Mutating a nanobody against an ArsR family regulator

The target is an ArsR family transcriptional regulator from Thermoprotei.

Target sequence: MRATWRSLPLHVVILELVEMKGGSLTDRELYESVRAVYDISYTEMLKALMKLELQGKLKVSTAKEGTLIVELLQNK

Starting nanobody, numbered sequentially like the target: QVQLVESGGGLVQAGGSLRLSCAASRRTRSIIQTAWFRQAPGKEREFVAKIYRIGGTTTYGDSVKGRFTISRDNAEYLVYLQMDSLKPEDTAVYYCAAQVIILDDGILSFKEYWGQGTQVTVSS

In silico complex, binder last:
């Protein structure tokens, strides 16, 4: 039980990070923050983002030069 | 530094109810989840319930599921534990705990804070 309490799922941390940045964060900023802690690839992070978008928790859009903007949705 | 203060503990008869509160000394958006634990004399600390700040997803320990409800007031950064149908085996010191997410120059880390506990005693 103690280990479960301290182990935070990637999707929970993604939502918190986006909110901490005022509701919006680039994919690059997000990946740099989570990669060291979760030992995940960029593709794995993208899969997590798409799942959260399908659940209505995030919006992912394309900005210039292929940068993705990850935004927190208010109906979460 | 976040200090957590529990309140609402006390003596109650079996079948009764209590509501515990957990207040942070500073209102901070960096608290990612809040949980309640309990420890009875001579036993290891037991997970009771937790709630995520964003989304509000809750999880309960098997021994309290259906009797206890964790909730939060987002505007006040307060977390509650509603304890119903109390049993003598619920007697314990109840601790509030919070995990805080820290993002410093892109470096992610977590810190864990605990309250000092509040005594709940359920008499038969």
């Amino acid at each position: 039980m103690r280990a479960t309490w301290r182990s935070l799922p990637l999707h929970v941390v993604i939502l918190e990070l986006v909110e901490m940045k005022g509701g919006s964060l680039t994919d690059r900023e997000l990946y740099e923050s989570v990669r060291a802690v979760y030992d995940i690839s960029y593709t794995e992070m993208l899969k997590a983002l798409m799942k959260l978008e399908l659940q209505g928790k995030l919006k992912v859009s394309t900005a210039k030069e292929g940068t993705l903007i990850v935004e927190l949705l208010q109906n979460k | 530094q976040v200090q957590l203060v529990e309140s609402g503990g006390g003596l109650v008869q079996a079948g009764g109810s209590l509501r515990l509160s957990c207040a942070a000394s500073r209102r901070t958006r960096s608290i990612i989840q809040t949980a309640w634990f309990r420890q009875a004399p001579g036993k290891e600390r037991e997970f009771v319930a937790k709630i995520y700040r964003i989304g509000g997803t809750t999880t309960y320990g098997d021994s309290v599921k259906g009797r206890f409800t964790i909730s939060r007031d987002n505007a006040e950064y307060l977390v509650y534990l509603q304890m119903d149908s109390l049993k003598p085996e619920d007697t314990a010191v109840y601790y509030c705990a919070a995990q805080v997410i820290i993002l410093d120059d892109g470096i992610l880390s977590f810190k864990e804070y605990w309250g000092q506990g509040t005594q709940v005693t359920v008499s038969s």

All structures and binding effects described here are computed, not measured.

1. Binder I54 lies against target L15, E16 and E19, and binder Q99 against target W5 and L8. Is complex formation favoured or disfavoured by I54L with Q99M? Result: Predicted to be favoured, so this mutant becomes the working design. L54 keeps the same neighbours, while M99 rests on target W5. Leucine may fit the helix better, or nonpolar methionine may suit the tryptophan ring.

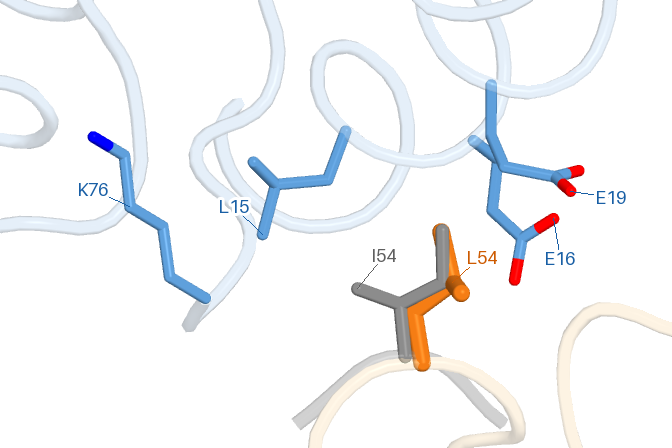
I54L beside target L15, E16 and E19, with the old side chain gray, the new one orange and target residues blue. The close-ups each come from a single predicted structure, whose polar contacts are dashed; the discussion ignores those that don't recur across predictions.

2. Binder L54 touches target L15, E16 and E19, while binder E112 hydrogen-bonds to target W5 and forms a salt bridge with R6. How do L54I and E112Y rate? Result: Very harmful, by prediction, and both are dropped. No reliable complex emerges to inspect. Tyrosine lacks glutamate's negative charge, so losing the salt bridge is a plausible cause.

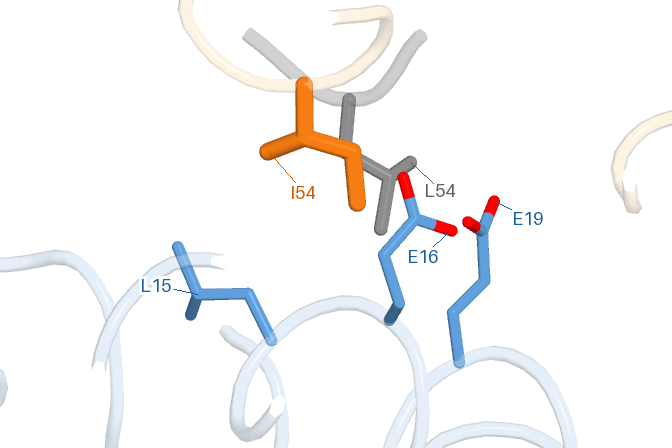
L54I beside target L15, E16 and E19.

3. Binder Y52 touches target V12, and binder L108 meets target L17, S33 and V37. How would Y52W with L108I change engagement? Result: Modelled engagement weakens greatly, and the working design stays. I108 keeps those partners and W52 adds target L8 and P9, but binder I32 loses target V12 and V13. The larger ring may displace the neighbouring CDR1 loop.

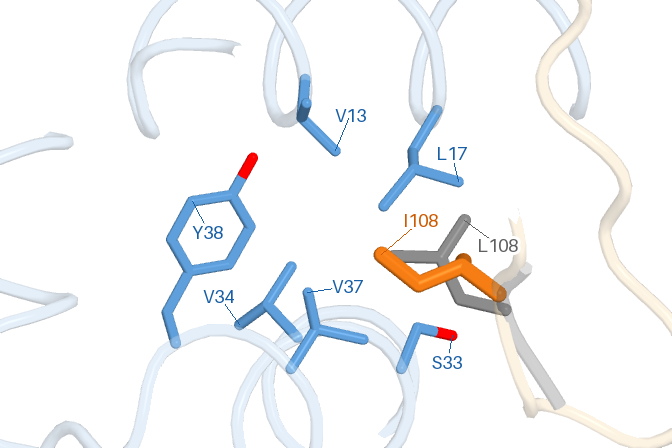
L108I beside target L17, S33 and V37.

4. Binder R29 only grazes target E16 and E19, and binder D105 has no lasting contact. What happens to binding with R29S and D105G? Result: Predicted binding stays about level, and neither is kept. S29 grazes the same glutamates and G105 remains free, suggesting that neither original charge matters much.

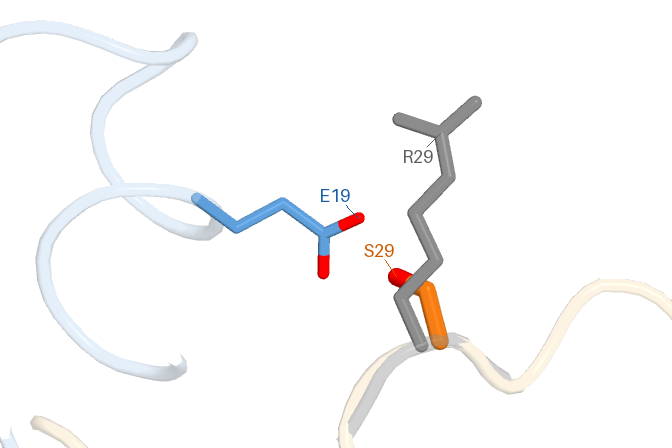
R29S near target E19.

5. Binder R29 skims target E16 and E19, which binder L54 contacts along with target L15. Binder L108 meets target L17, S33 and V37. Do R29F, L54I and L108P bring stronger binding? Result: No, predicted binding weakens, and the mutant is discarded. F29 has no stable contact, I54 loses target E19, and P108 trades target V37 for A36. Binder I32 also leaves target V12 and V13, so looser packing along that helix may be responsible.

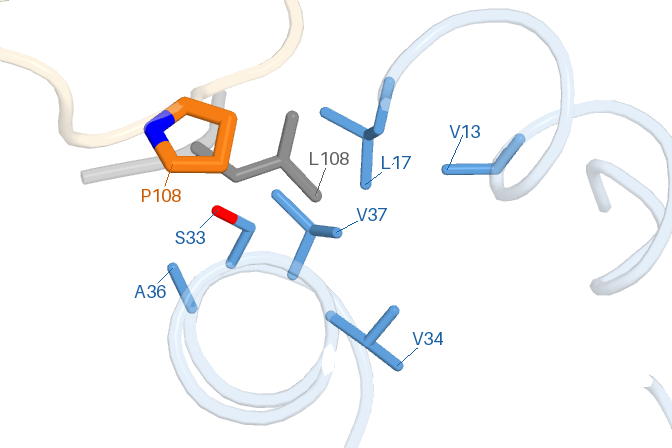
L108P beside target L17, S33, A36 and V37.

6. Binder T34 brushes target W5, and binder L103 rests on target L17. Is complex formation favoured or disfavoured by T34I with L103S? Result: Strongly disfavoured in the prediction, so neither is kept. The binder cannot be placed with confidence. Serine may give up a useful hydrophobic contact, or isoleucine may disturb the binder's fold.

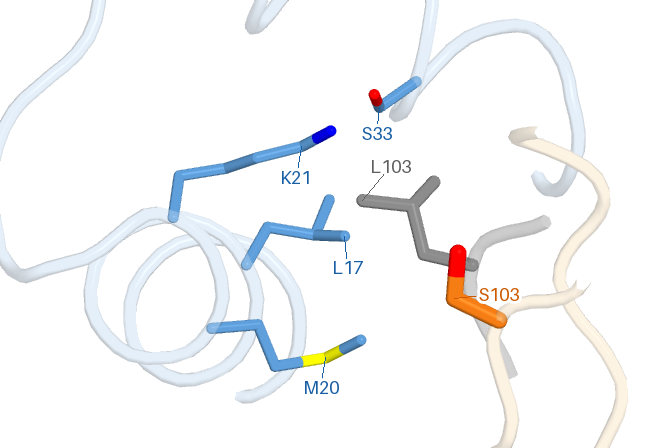
L103S near target L17, M20 and K21.

7. Binder Q33 touches target W5 and L8 and hydrogen-bonds to the W5 backbone. Binder L54 covers target L15, E16 and E19. How do Q33W and L54N rate? Result: Predicted to be very harmful, and both are dropped. W33 touches target W5 without the hydrogen bond, while N54 swaps leucine's packing for a hydrogen bond to target E19. The new bond probably cannot repay the losses at both sites.

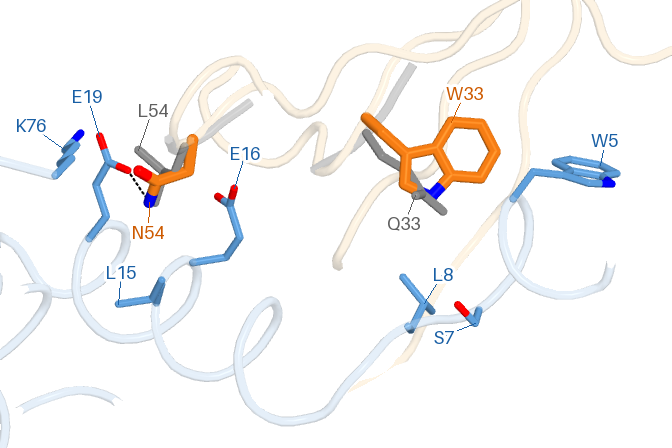
L54N and Q33W with target W5, L8, L15, E16 and E19.

8. Binder I32 contacts target L8, V12, V13 and E16, while binder G55 has no regular partner. How would I32V with G55L change engagement? Result: Computed engagement strengthens, and both join the working design. V32 retains target L8 and E16, L55 reaches target L15 and K57, and binder Y52 gains target P9. Leucine plausibly buries surface that glycine leaves open, and the smaller valine may ease the fit.

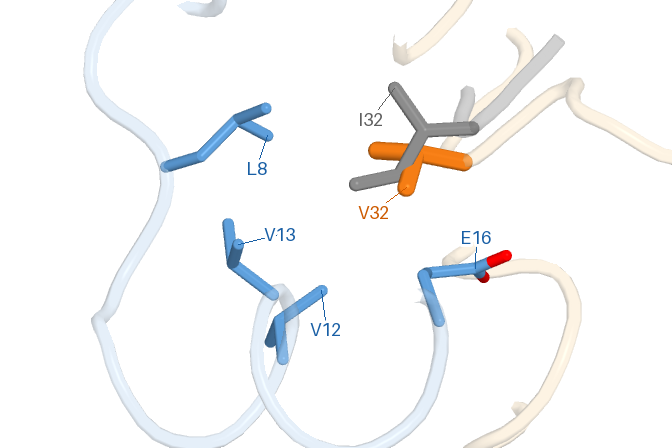
I32V beside target L8, V12, V13 and E16.

9. Binder I31 grazes target E16, binder A35 touches target W5, and binder L55 meets target L15 and K57. What happens to binding with I31H, A35W and L55I? Result: Predicted binding decreases, and the working design stays. H31 has no lasting contact and I55 loses target K57. W35 reaches target W5 and R6, but binder Q33 and A97 lose their packing against that tryptophan, suggesting an overcrowded pocket.

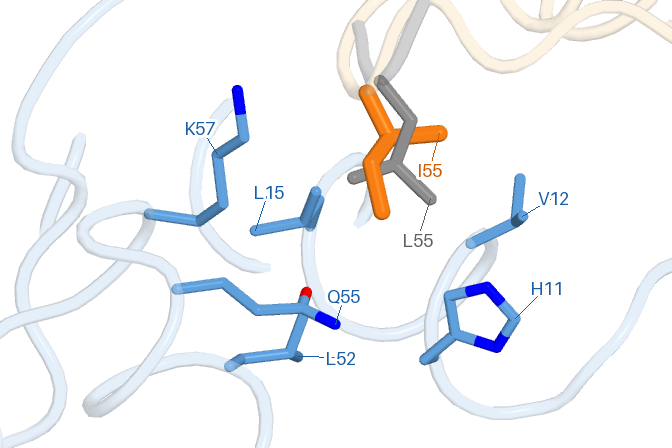
L55I near target L15 and K57.

10. Binder R29 skims target E16 and E19, and binder F110 sits against target L8 and V13. Do R29F and F110L bring stronger binding? Result: No, modelled binding weakens, and neither is kept. F29 finds no stable partner, and L110 holds only target L8. Leucine may be too small to fill this hydrophobic site.

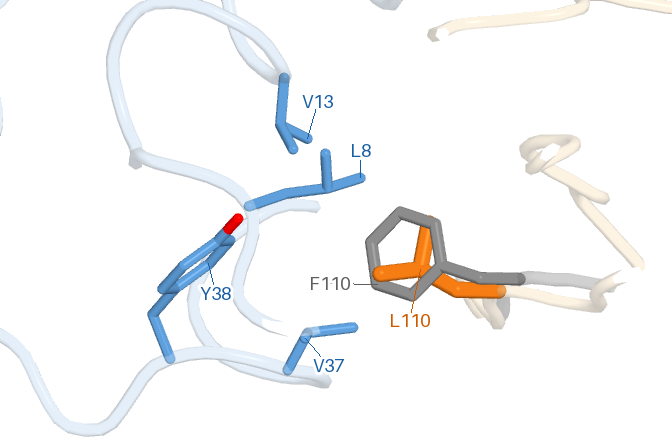
F110L near target L8, V13, V37 and Y38.

11. Binder L54 contacts target L15, E16 and E19, binder A98 brushes target W5, and binder F110 meets target L8 and V13. Is complex formation favoured or disfavoured by L54F, A98S and F110Y? Result: Predicted to be strongly disfavoured, so all are dropped. F54 touches target L15 and L72 and makes a backbone hydrogen bond with E16, while S98 changes little. Y110 trades target V13 for V37 and hydrogen-bonds to Y38. Its hydroxyl may pull the ring out of a better seat.

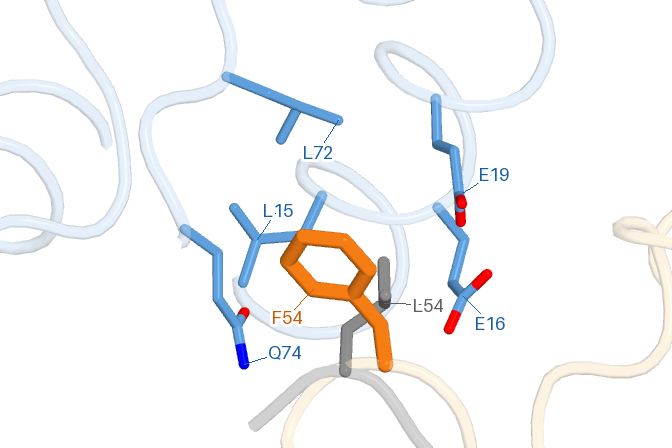
L54F beside target L15, E16, E19 and L72.

12. Binder K50 lightly touches target T4 and W5, and binder L108 now rests on target V13 and V37. How do K50R and L108F rate? Result: Roughly neutral, by prediction, and the working design stays. R50 only grazes target W5, while F108 adds target L17, S33 and Y38. The contacts do not explain why this wider footprint brings no gain.

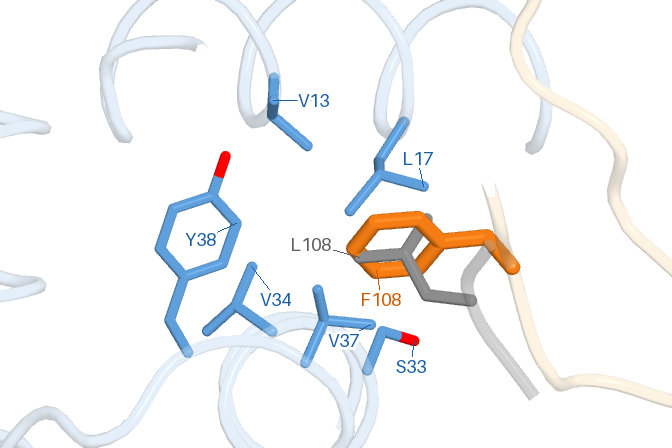
L108F among target V13, L17, S33, V37 and Y38.

13. Binder I101 lies along target E16, L17 and M20, and binder F110 against target L8 and V13. How would I101T with F110L change engagement? Result: Modelled engagement weakens, and neither is kept. T101 retains only target M20, and L110 only target L8. Both smaller side chains probably leave the helix's nonpolar face less well covered.

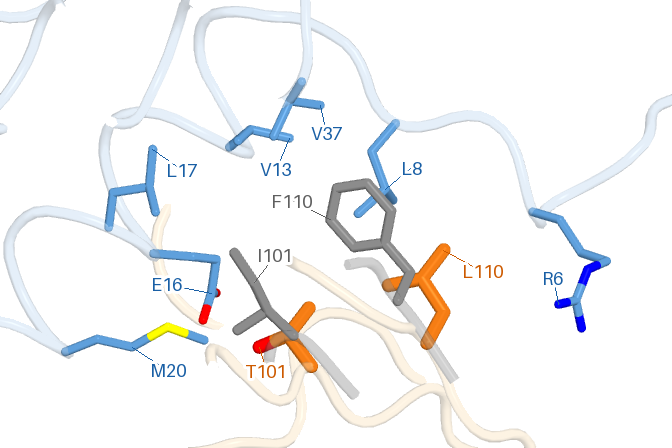
I101T and F110L with target L8, V13, E16, L17 and M20.

14. Binder I31 grazes target E16, binder L54 covers target L15, E16 and E19, and binder L108 touches target V13 and V37. What happens to binding with I31V, L54Y and L108I? Result: Predicted binding stays about the same, and none is kept. V31 remains peripheral, Y54 adds target L72 and K76, and I108 shifts toward target L17, S33 and V34. New backbone hydrogen bonds form, but repulsion between binder R72 and target K76 may offset the gains.

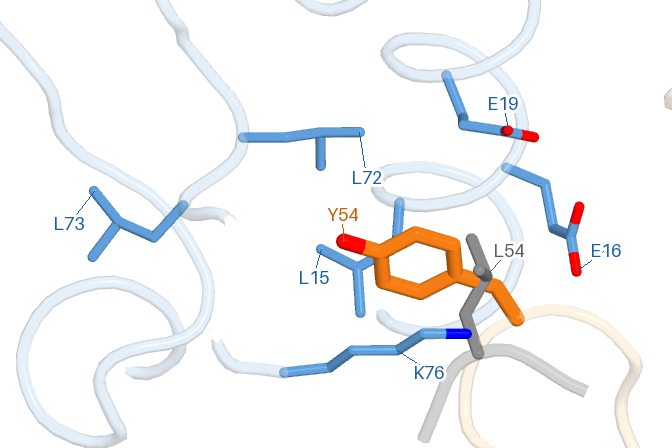
L54Y beside target L15, E16, E19, L72 and K76.

15. Binder K50 brushes target T4 and W5, and binder M99 now lies against target W5 and R6. Do K50S and M99Y bring stronger binding? Result: No, computed binding weakens, and both are dropped. S50 grazes only target T4, and Y99 adds target L8. Binder Q33 moves its hydrogen bond from the backbone of target W5 to that of T4, suggesting that this loop is seated less well.

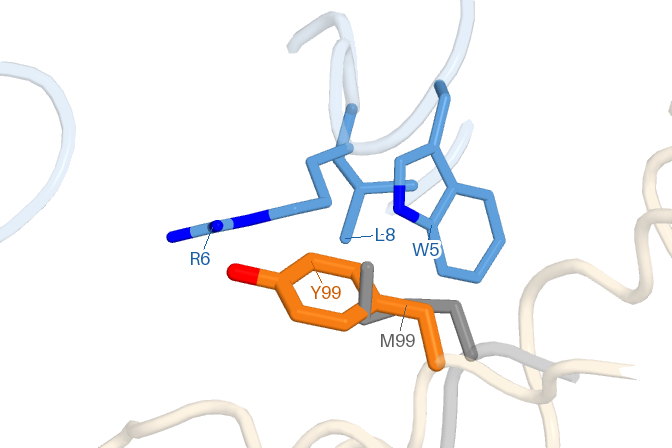
M99Y beside target W5, R6 and L8.

16. Binder M99 touches target W5 and R6, and binder F110 touches target L8 and V13. Is complex formation favoured or disfavoured by M99W with F110W? Result: Disfavoured in the model, so the working design stays. W99 adds target L8, and W110 exchanges target V13 for V37 and Y38. Binder Q33, A35 and A97 lose their packing against target W5, so the bulky rings probably distort its pocket.

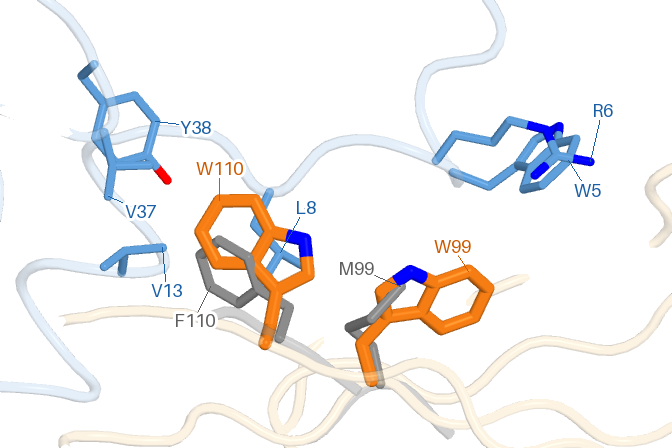
F110W and M99W with target W5, R6, L8, V13, V37 and Y38.

17. Binder V32 meets target L8 and E16, and binder F110 meets target L8 and V13. How do V32I and F110L rate? Result: Predicted to be very harmful, and neither is kept. I32 regains target V12 and V13, but L110 loses target V13 and binder I101 loses target E16. The fall exceeds those of the earlier F110L mutants, hinting that valine fits position 32 better despite touching less.

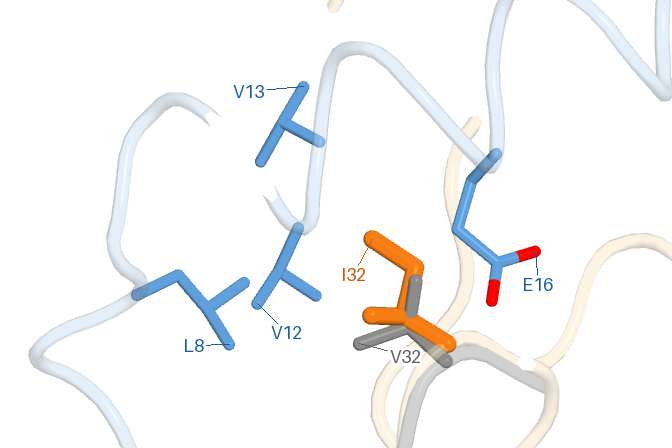
V32I beside target L8, V12, V13 and E16.

18. Binder I31 grazes target E16, binder L108 touches target V13 and V37, and binder K111 has no lasting contact. How would I31N, L108P and K111G change engagement? Result: Predicted engagement strengthens, and all join the working design. N31 and G111 gain no contacts, while P108 lies against target L17, S33, A36 and V37. Binder L103 reaches target M20, and binder G106 gains a backbone hydrogen bond to target K21. Proline and glycine may reshape CDR3 together, but L108P also appears in mutant 5 and cannot take the credit alone.

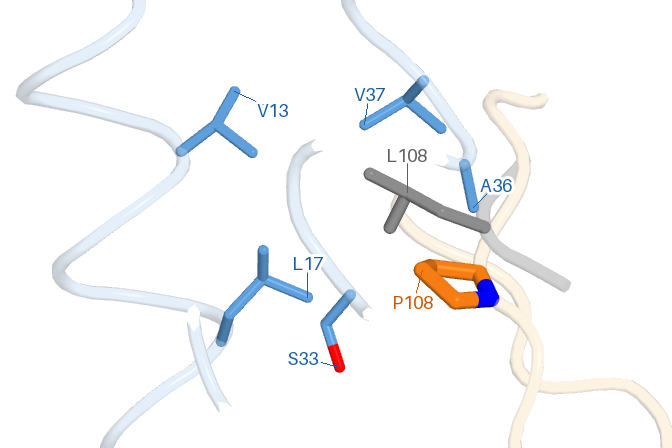
L108P beside target L17, S33, A36 and V37.

19. Binder L54 covers target L15, E16 and E19, and binder M99 contacts target W5, R6 and L8. What happens to binding with L54I and M99K? Result: Predicted binding decreases, and both are dropped. I54 keeps the same partners, but K99 loses target R6. Binder E112 loses its salt bridge to that arginine, and binder Q33 its hydrogen bond to target W5. Lysine's positive charge may repel the arginine and unsettle the loop.

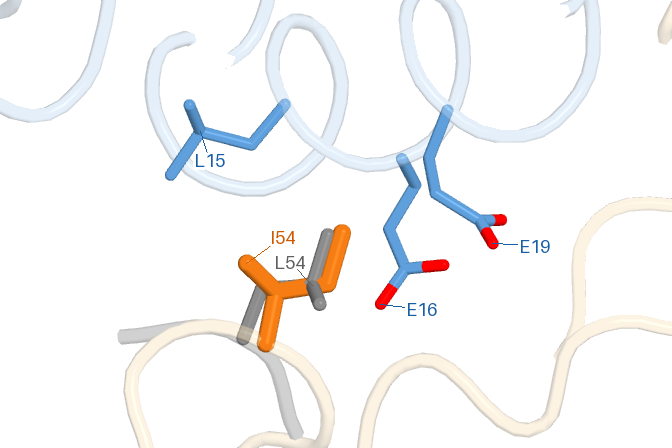
L54I beside target L15, E16 and E19.

The best design overall is mutant 18, which carries I31N, I32V, I54L, G55L, Q99M, L108P and K111G. It is predicted to bind far better than the start, and its interface is modelled with confidence.

Final sequence: QVQLVESGGGLVQAGGSLRLSCAASRRTRSNVQTAWFRQAPGKEREFVAKIYRLLGTTTYGDSVKGRFTISRDNAEYLVYLQMDSLKPEDTAVYYCAAMVIILDDGIPSFGEYWGQGTQVTVSS

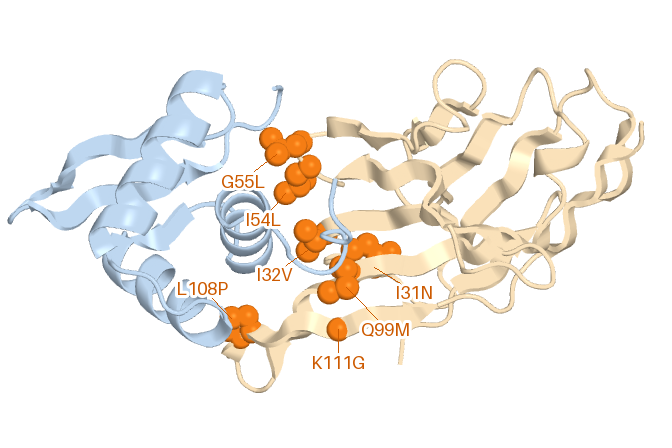
The final complex, with the target pale blue, the binder pale orange and side chains that differ from the start as orange spheres.

The predictions favour a snug pocket for target W5, lined by binder A35, F37, A97, M99 and W114. Binder Q33 supplies a hydrogen bond to the target backbone there, and acidic E112 pairs with target R6. Along the neighbouring target helix, they favour a compact valine at binder position 32, basic R53 opposite target E16 and E19, and leucines at 54 and 55 against target L15. In CDR3, they favour nonpolar I101 and L103 near target L17 and M20, and phenylalanine at 110 against target L8 and V13. Binder position 108 appears more tolerant, with proline favoured alongside N31 and G111.

Because every mutant combines mutations, these preferences are inferences. The predictions argue against tryptophan at binder positions 33, 35 and 52, an aromatic ring or positive charge at 99, small polar residues at 101 and 103, and replacing F110 or E112. Extra contacts alone do not ensure stronger predicted binding, especially when they disturb the pocket around target W5.